Fitting a minibinder to cotton SAR DEFICIENT 1-like protein

The surface covered by this binder lay along a largely hydrophobic helix of the SAR DEFICIENT 1-like protein from Gossypium, with strands beside it and charged residues at its edge. Every structure and binding outcome here was predicted computationally, and none was measured.

The target sequence was: MTEAFVVKDHYGELYKKHHPPMLGDEVWWLEKIGKDGAFHKKLAYEEVNTVQDFLKMLVVDPPKLRNILGPGMSEKMWDVTIKHAKTCVMGNKYYIFQGTNYRIFLNPICQLVKAEINGTTYPIQTLSSINRVLVLILNLMSTQSIMQ

The starting binder, 94 residues in three helices, was: NRKERLARQVKRAIDRIADELADRLQPIAESGKSYKRKVEEFIEAVQDAIDRFHDILAWAQSKGLPGSAQLVTVHIIILEALLGALQKKLASLQ

Here is the predicted structure of the unmutated complex.
Amino acid sequence: MTEAFVVKDHYGELYKKHHPPMLGDEVWWLEKIGKDGAFHKKLAYEEVNTVQDFLKMLVVDPPKLRNILGPGMSEKMWDVTIKHAKTCVMGNKYYIFQGTNYRIFLNPICQLVKAEINGTTYPIQTLSSINRVLVLILNLMSTQSIMQ
Amino acid sequence: NRKERLARQVKRAIDRIADELADRLQPIAESGKSYKRKVEEFIEAVQDAIDRFHDILAWAQSKGLPGSAQLVTVHIIILEALLGALQKKLASLQ
């Protein structure tokens, strides 16, 4: 890799933020999170490295994500950051968790898409309330954590 | 109207039970307890939530709210499926 130069935006910042961000982007491409800045380092310490990681935690445990960023991030900065992150396009990939009589479909940020139980399909609107519960249970039972 | 208001009450109860269940499961998952112990405590929490959903189902039925009763039943069906999976996992750890 030859990464020999730095590109600045029109305000003198080193990098122009991505609009929309991609799931695989590092978190410092998000508004208000500077590369190697305090927020980036706090997120990295908690293994929140990508936009996908950020959005997964926002879905599963919003208070934890807010606490990681800490009091140095104002409420206005937080609102800007999460609004920007939410513009990320999910694509069509699903994570499927299957047992004897169920299949549960999650998108890449662990949002419930649908559930199939005993041959009946239930859409996200009927089940959104238990999204966090589903992720917690499926993660415990999996040999690979969906939070990872 | 009155039935719409009651249906919203059922939806709020579903949300409350689901949120409280997730809040109970999160610290168990993050604890230093053994994997077997985490599964046991998840089973207890999910069973308690299913019992609470059955109370809401009975209430929705008593108020003549078949759409709401169906919605509650769907939550029970899914949680019972996951409870069964947890119980199978626990049995594999014995």

Each trial mutated the working design, meaning the best so far, and was compared with it.

Trial 1 introduced p.Ala18Val in the binder's first helix and scored above the start. Valine, like alanine, lay against target Ser129 and Ile130, and its extra methyl groups probably filled that space better. Nearby, binder Gln26 gained a hydrogen bond to target Arg132, while binder Asp19 lost its salt bridge there. Val18 was kept.

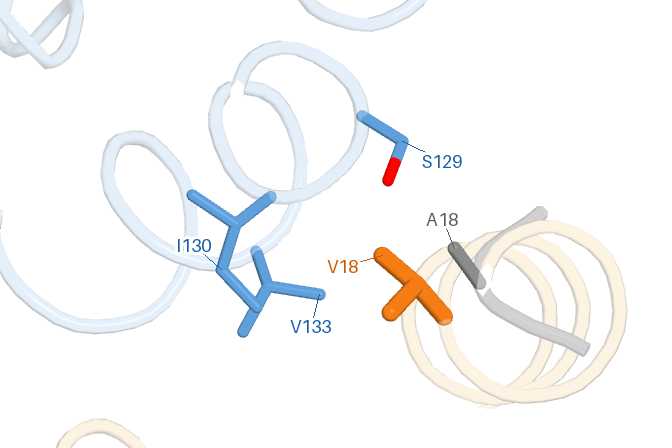
The p.Ala18Val site with target Ser129, Ile130 and Val133, showing the old side chain in gray, the new in orange and target residues in blue. Here and below, any dashes link polar atoms that lie close in one sampled model; the text counts only contacts that most of the models share.

Trial 2, p.Tyr35Phe in the second helix, scored level with the working design. The ring still rested on target Leu140, but without the hydroxyl it lost its hydrogen bond to that residue's backbone. The bond appeared dispensable, though tyrosine stayed.

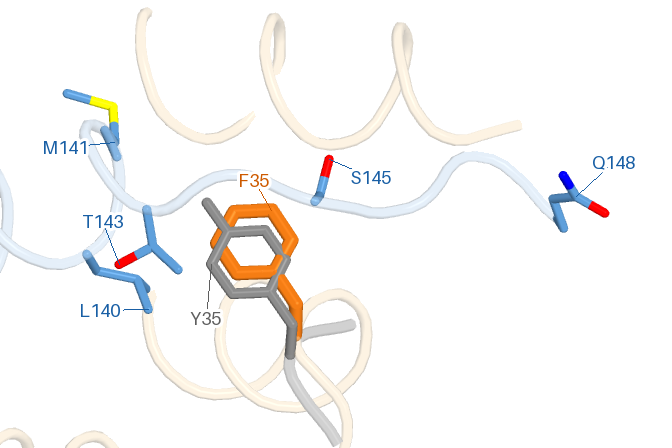
The p.Tyr35Phe site with target Leu140, Met141 and Thr143.

In trial 3, p.Leu82Met in the third helix was neither favored nor disfavored. Both side chains touched target Phe97, Leu134 and Ile137, suggesting that this greasy patch accepted either hydrophobic shape. Leucine was retained.

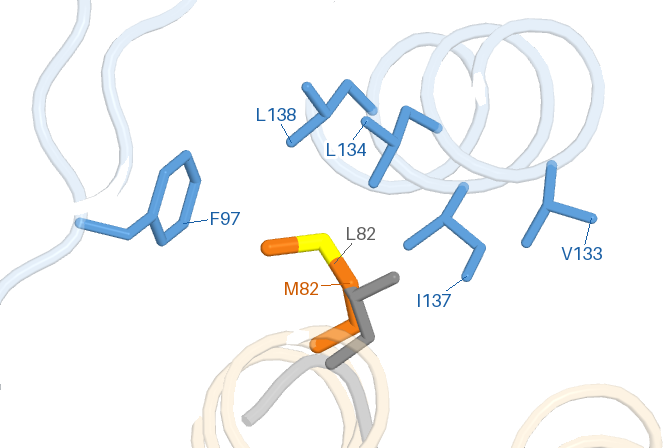
The p.Leu82Met site with target Phe97, Leu134 and Ile137.

The calculation disfavored trial 4, p.Asp19Gln/p.Ala81Met. Position 19, in the first helix, only grazed target Arg132 before and after. In the third helix, methionine kept alanine's contacts with target Phe97 and Tyr102 and also reached Ile104, while binder Gln26 lost its hold on target Asp61 and Leu136. Either the lost charge or the added bulk could have been responsible, and both mutations were dropped.

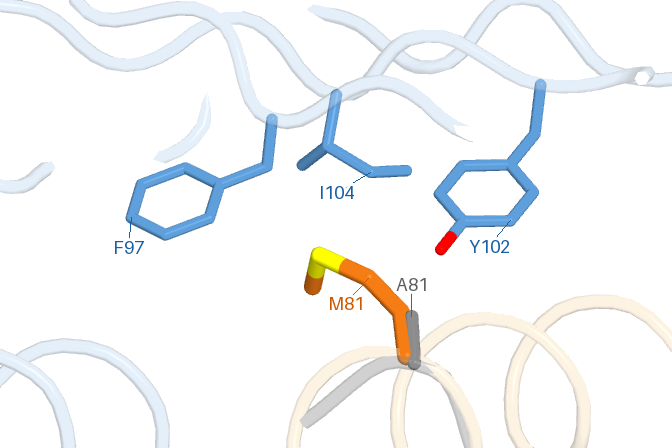
The p.Ala81Met site with target Phe97, Tyr102 and Ile104.

Trial 5 combined p.Lys11Asp/p.Ala22Ser in the first helix and scored below the working design. Lysine had brushed target Thr126, whereas aspartate made no lasting contact. Serine sat against target Arg132 as alanine had. Both new residues are poorer helix formers, a possible cost that the contacts would not reveal. Neither was kept.

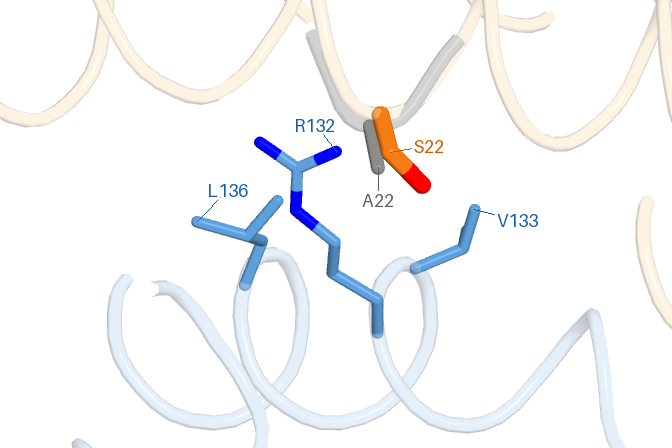
The p.Ala22Ser site with target Arg132, Val133 and Leu136.

Trial 6, p.Asp15Leu/p.Leu82Asp, scored far below the working design. Leucine at 15, in the first helix, gave up a hydrogen bond to target Ser129. Aspartate at 82 held on to target Ile137 but lost Phe97 and Leu134. Burying a carboxylate among hydrophobic residues is costly and was the likelier cause, although the rejected pair was never separated.

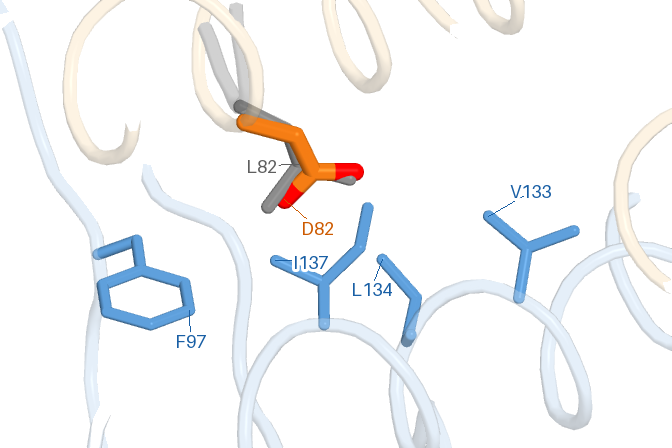
The p.Leu82Asp site with target Phe97, Leu134 and Ile137.

With p.Tyr35Arg, trial 7 scored about the same as the working design. Arginine preserved the hydrogen bond to the backbone of target Leu140 and added one to Ser142, but no longer packed against Leu140. Together with the phenylalanine result, this suggested that either packing or hydrogen bonding could serve here. Tyrosine, which offered both, remained.

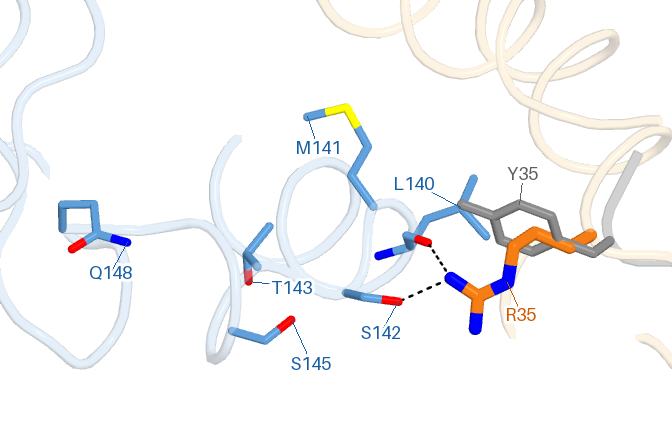
The p.Tyr35Arg site with target Leu140, Met141 and Ser142.

Trial 8 made p.Asp23Glu in the first helix and was disfavored. Both acids formed a salt bridge with target Arg132, so the contacts did not explain the result. Perhaps the shorter, less flexible aspartate suited the spacing better, and it stayed.

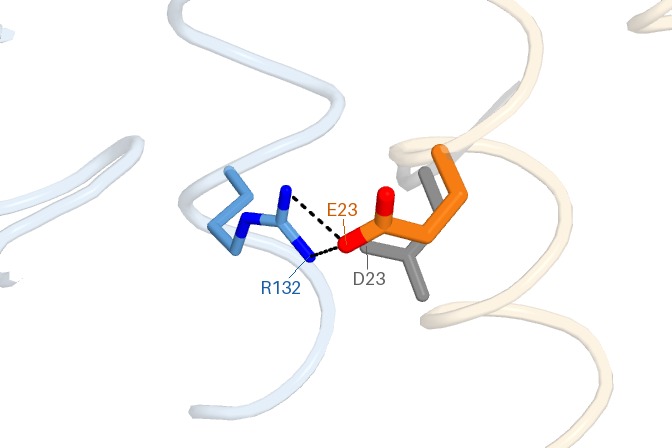
The p.Asp23Glu site with target Arg132.

The calculation favored trial 9, p.His75Phe in the third helix. Histidine had only skimmed target Thr126, Leu127, Ser129 and Ile130, whereas phenylalanine settled against Leu127 and Ile130. A nonpolar ring presumably matched these aliphatic side chains better, even though binder Gln26 lost its hydrogen bond to target Arg132. Phe75 joined the working design.

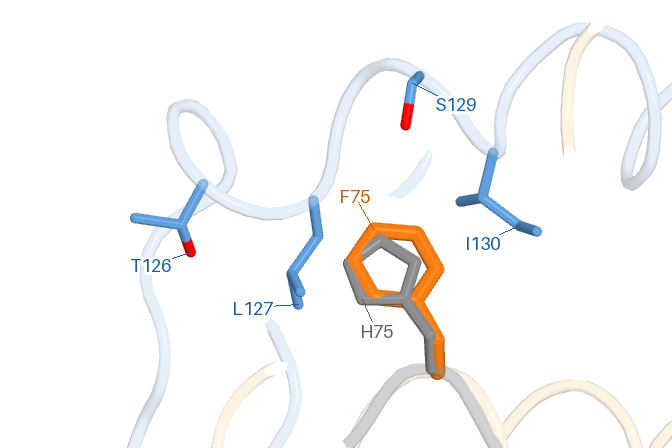
The p.His75Phe site with target Thr126, Leu127, Ser129 and Ile130.

Trial 10 paired p.Phe42Met/p.Phe53Leu in the second helix and scored above the working design. Methionine covered target Ile137 and Leu140 as phenylalanine had, and position 53 had no stable target contact in either form. Elsewhere, binder Leu25 gained target Val133, and binder Ile78 and Leu79 gained Ile130, while binder Val39 lost Leu140. Replacing the rigid rings may have let the helices settle differently, but neither mutation could be credited alone. Both were carried forward.

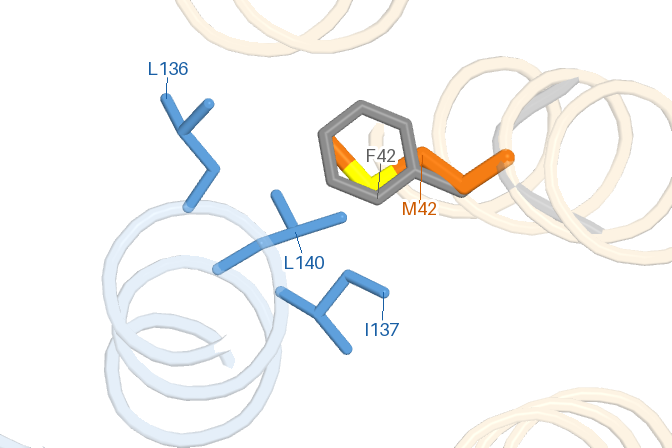
The p.Phe42Met site with target Leu136, Ile137 and Leu140.

For trial 11, p.Glu30Gln/p.Ala81Ile, the calculation was strongly unfavorable. Neutral glutamine in the first helix lost glutamate's salt bridge to target Lys64. Isoleucine at 81 added target Phe97 to the existing Tyr102 contact, but binder Leu82 lost Phe97 and binder Ile78 lost target Ile104. The missing charge pair, crowding or both may have mattered, and the mutations were discarded.

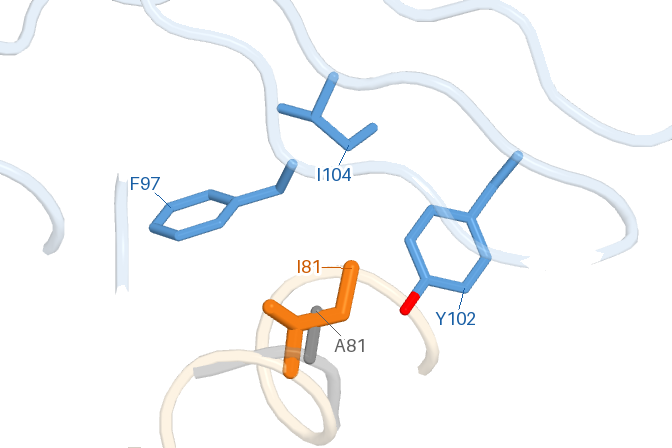
The p.Ala81Ile site with target Phe97, Tyr102 and Ile104.

Trial 12, p.Ala85Arg/p.Lys89Ile near the end of the third helix, scored on a par with the working design. Arginine retained alanine's contacts with target Phe97 and Met141 and added a hydrogen bond to the backbone of Ile146. Isoleucine rested on Met141, which lysine had hardly reached. These additions brought no net predicted benefit and were not adopted.

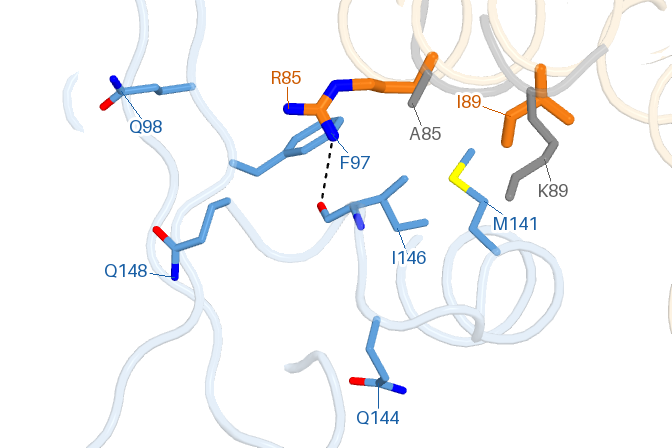
The p.Ala85Arg/p.Lys89Ile sites with target Phe97, Met141 and Ile146.

In trial 13, p.Val18Leu/p.Gln26Leu in the first helix scored below the working design. Leucine at 18 still met target Ser129 and Ile130, but binder Lys11 and Asp15 lost packing against target Thr126 and Ser129, respectively, possibly because of its bulk. Leucine at 26 stayed against target Asp61 and Leu136, but lost Val60 and glutamine's hydrogen bond to Asp61. Neither mutation was retained.

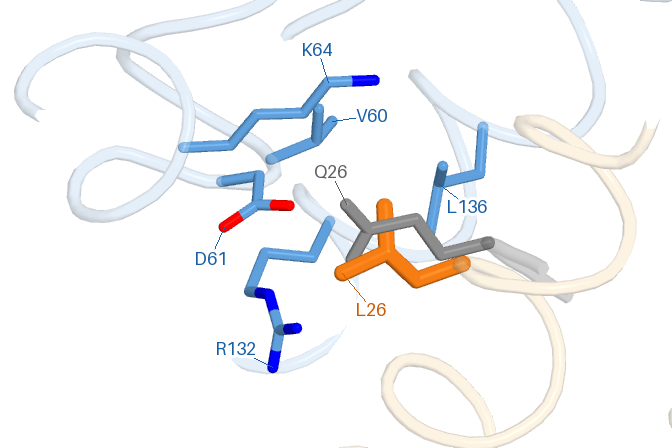
The p.Gln26Leu site with target Val60, Asp61 and Leu136.

Trial 14 tested p.Lys11Gln, and the calculation showed no real preference. Glutamine exchanged lysine's packing on target Thr126 for a hydrogen bond to its backbone. A positive charge thus seemed unnecessary at this peripheral position, though lysine stayed.

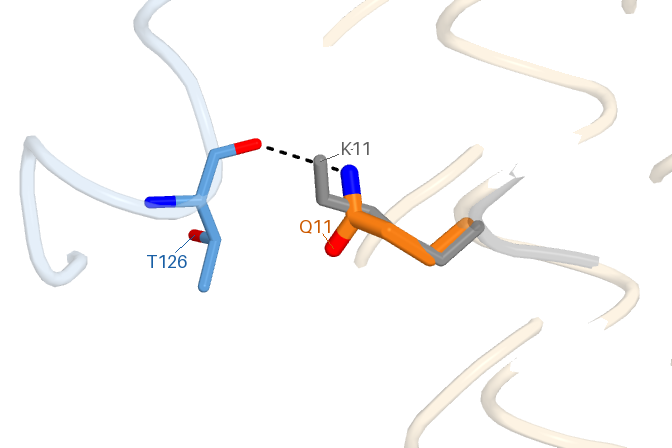
The p.Lys11Gln site with target Thr126.

Trial 15, p.Gln26Leu/p.Ala81Val, was disfavored and set aside. Leucine again gave up target Val60 and the hydrogen bond to Asp61. Valine, like isoleucine before it, reached target Phe97 while binder Leu82 lost it. These recurring patterns suggested a need for polarity at 26 and little room at 81, but neither position had been mutated alone.

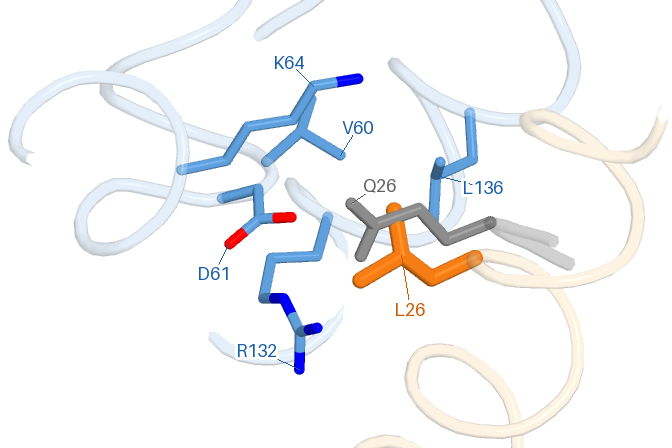
The p.Gln26Leu site with target Val60, Asp61 and Lys64.

In trial 16, p.Ile77Val in the third helix scored much like the working design. Valine maintained the contact with target Tyr102 and also touched Ile117, so either branched hydrophobic residue appeared adequate. Isoleucine was left in place.

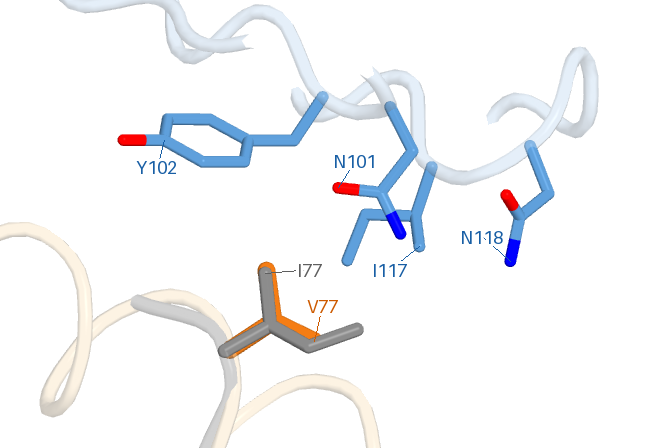
The p.Ile77Val site with target Tyr102 and Ile117.

The best design overall came from trial 10 and carried p.Ala18Val/p.Phe42Met/p.Phe53Leu/p.His75Phe. It scored far above the start, with a confidently predicted interface.

Its sequence was: NRKERLARQVKRAIDRIVDELADRLQPIAESGKSYKRKVEEMIEAVQDAIDRLHDILAWAQSKGLPGSAQLVTVFIIILEALLGALQKKLASLQ

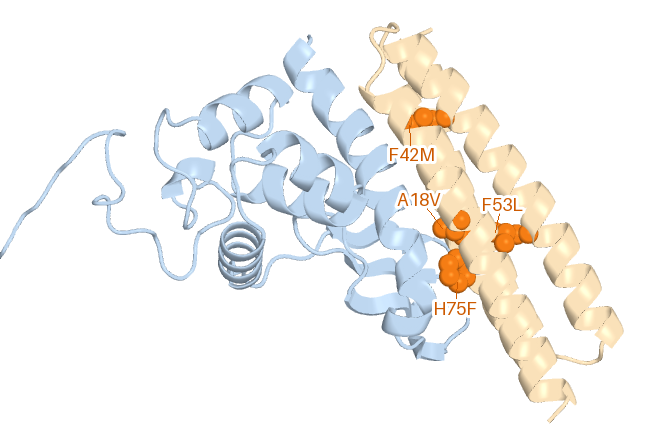
The final complex, with the target in pale blue, the binder in pale orange and side chains that differ from the start as orange spheres.

Overall, the predictions favored well-fitted hydrophobic side chains along the target helix: valine at binder position 18 against Ser129 and Ile130, phenylalanine at 75 against Leu127 and Ile130, and leucine or methionine at 82 against Phe97, Leu134 and Ile137. Methionine at 42, over target Ile137 and Leu140, was favored together with leucine at 53. Around this core, the preferred design kept polar pairings of binder Asp15 with target Ser129, Asp23 with Arg132, Gln26 with Asp61 and Glu30 with Lys64. Binder positions 35 and 77 tolerated the alternatives tried.

The calculations argued against lengthening Asp23 to glutamate and, with the uncertainty of paired mutations, against placing a charge at 82, enlarging Ala81 or removing those polar pairings. Extra contacts alone did not ensure better predicted binding; the favored designs appeared to match both the size and the polarity of each side chain to the surface beneath it.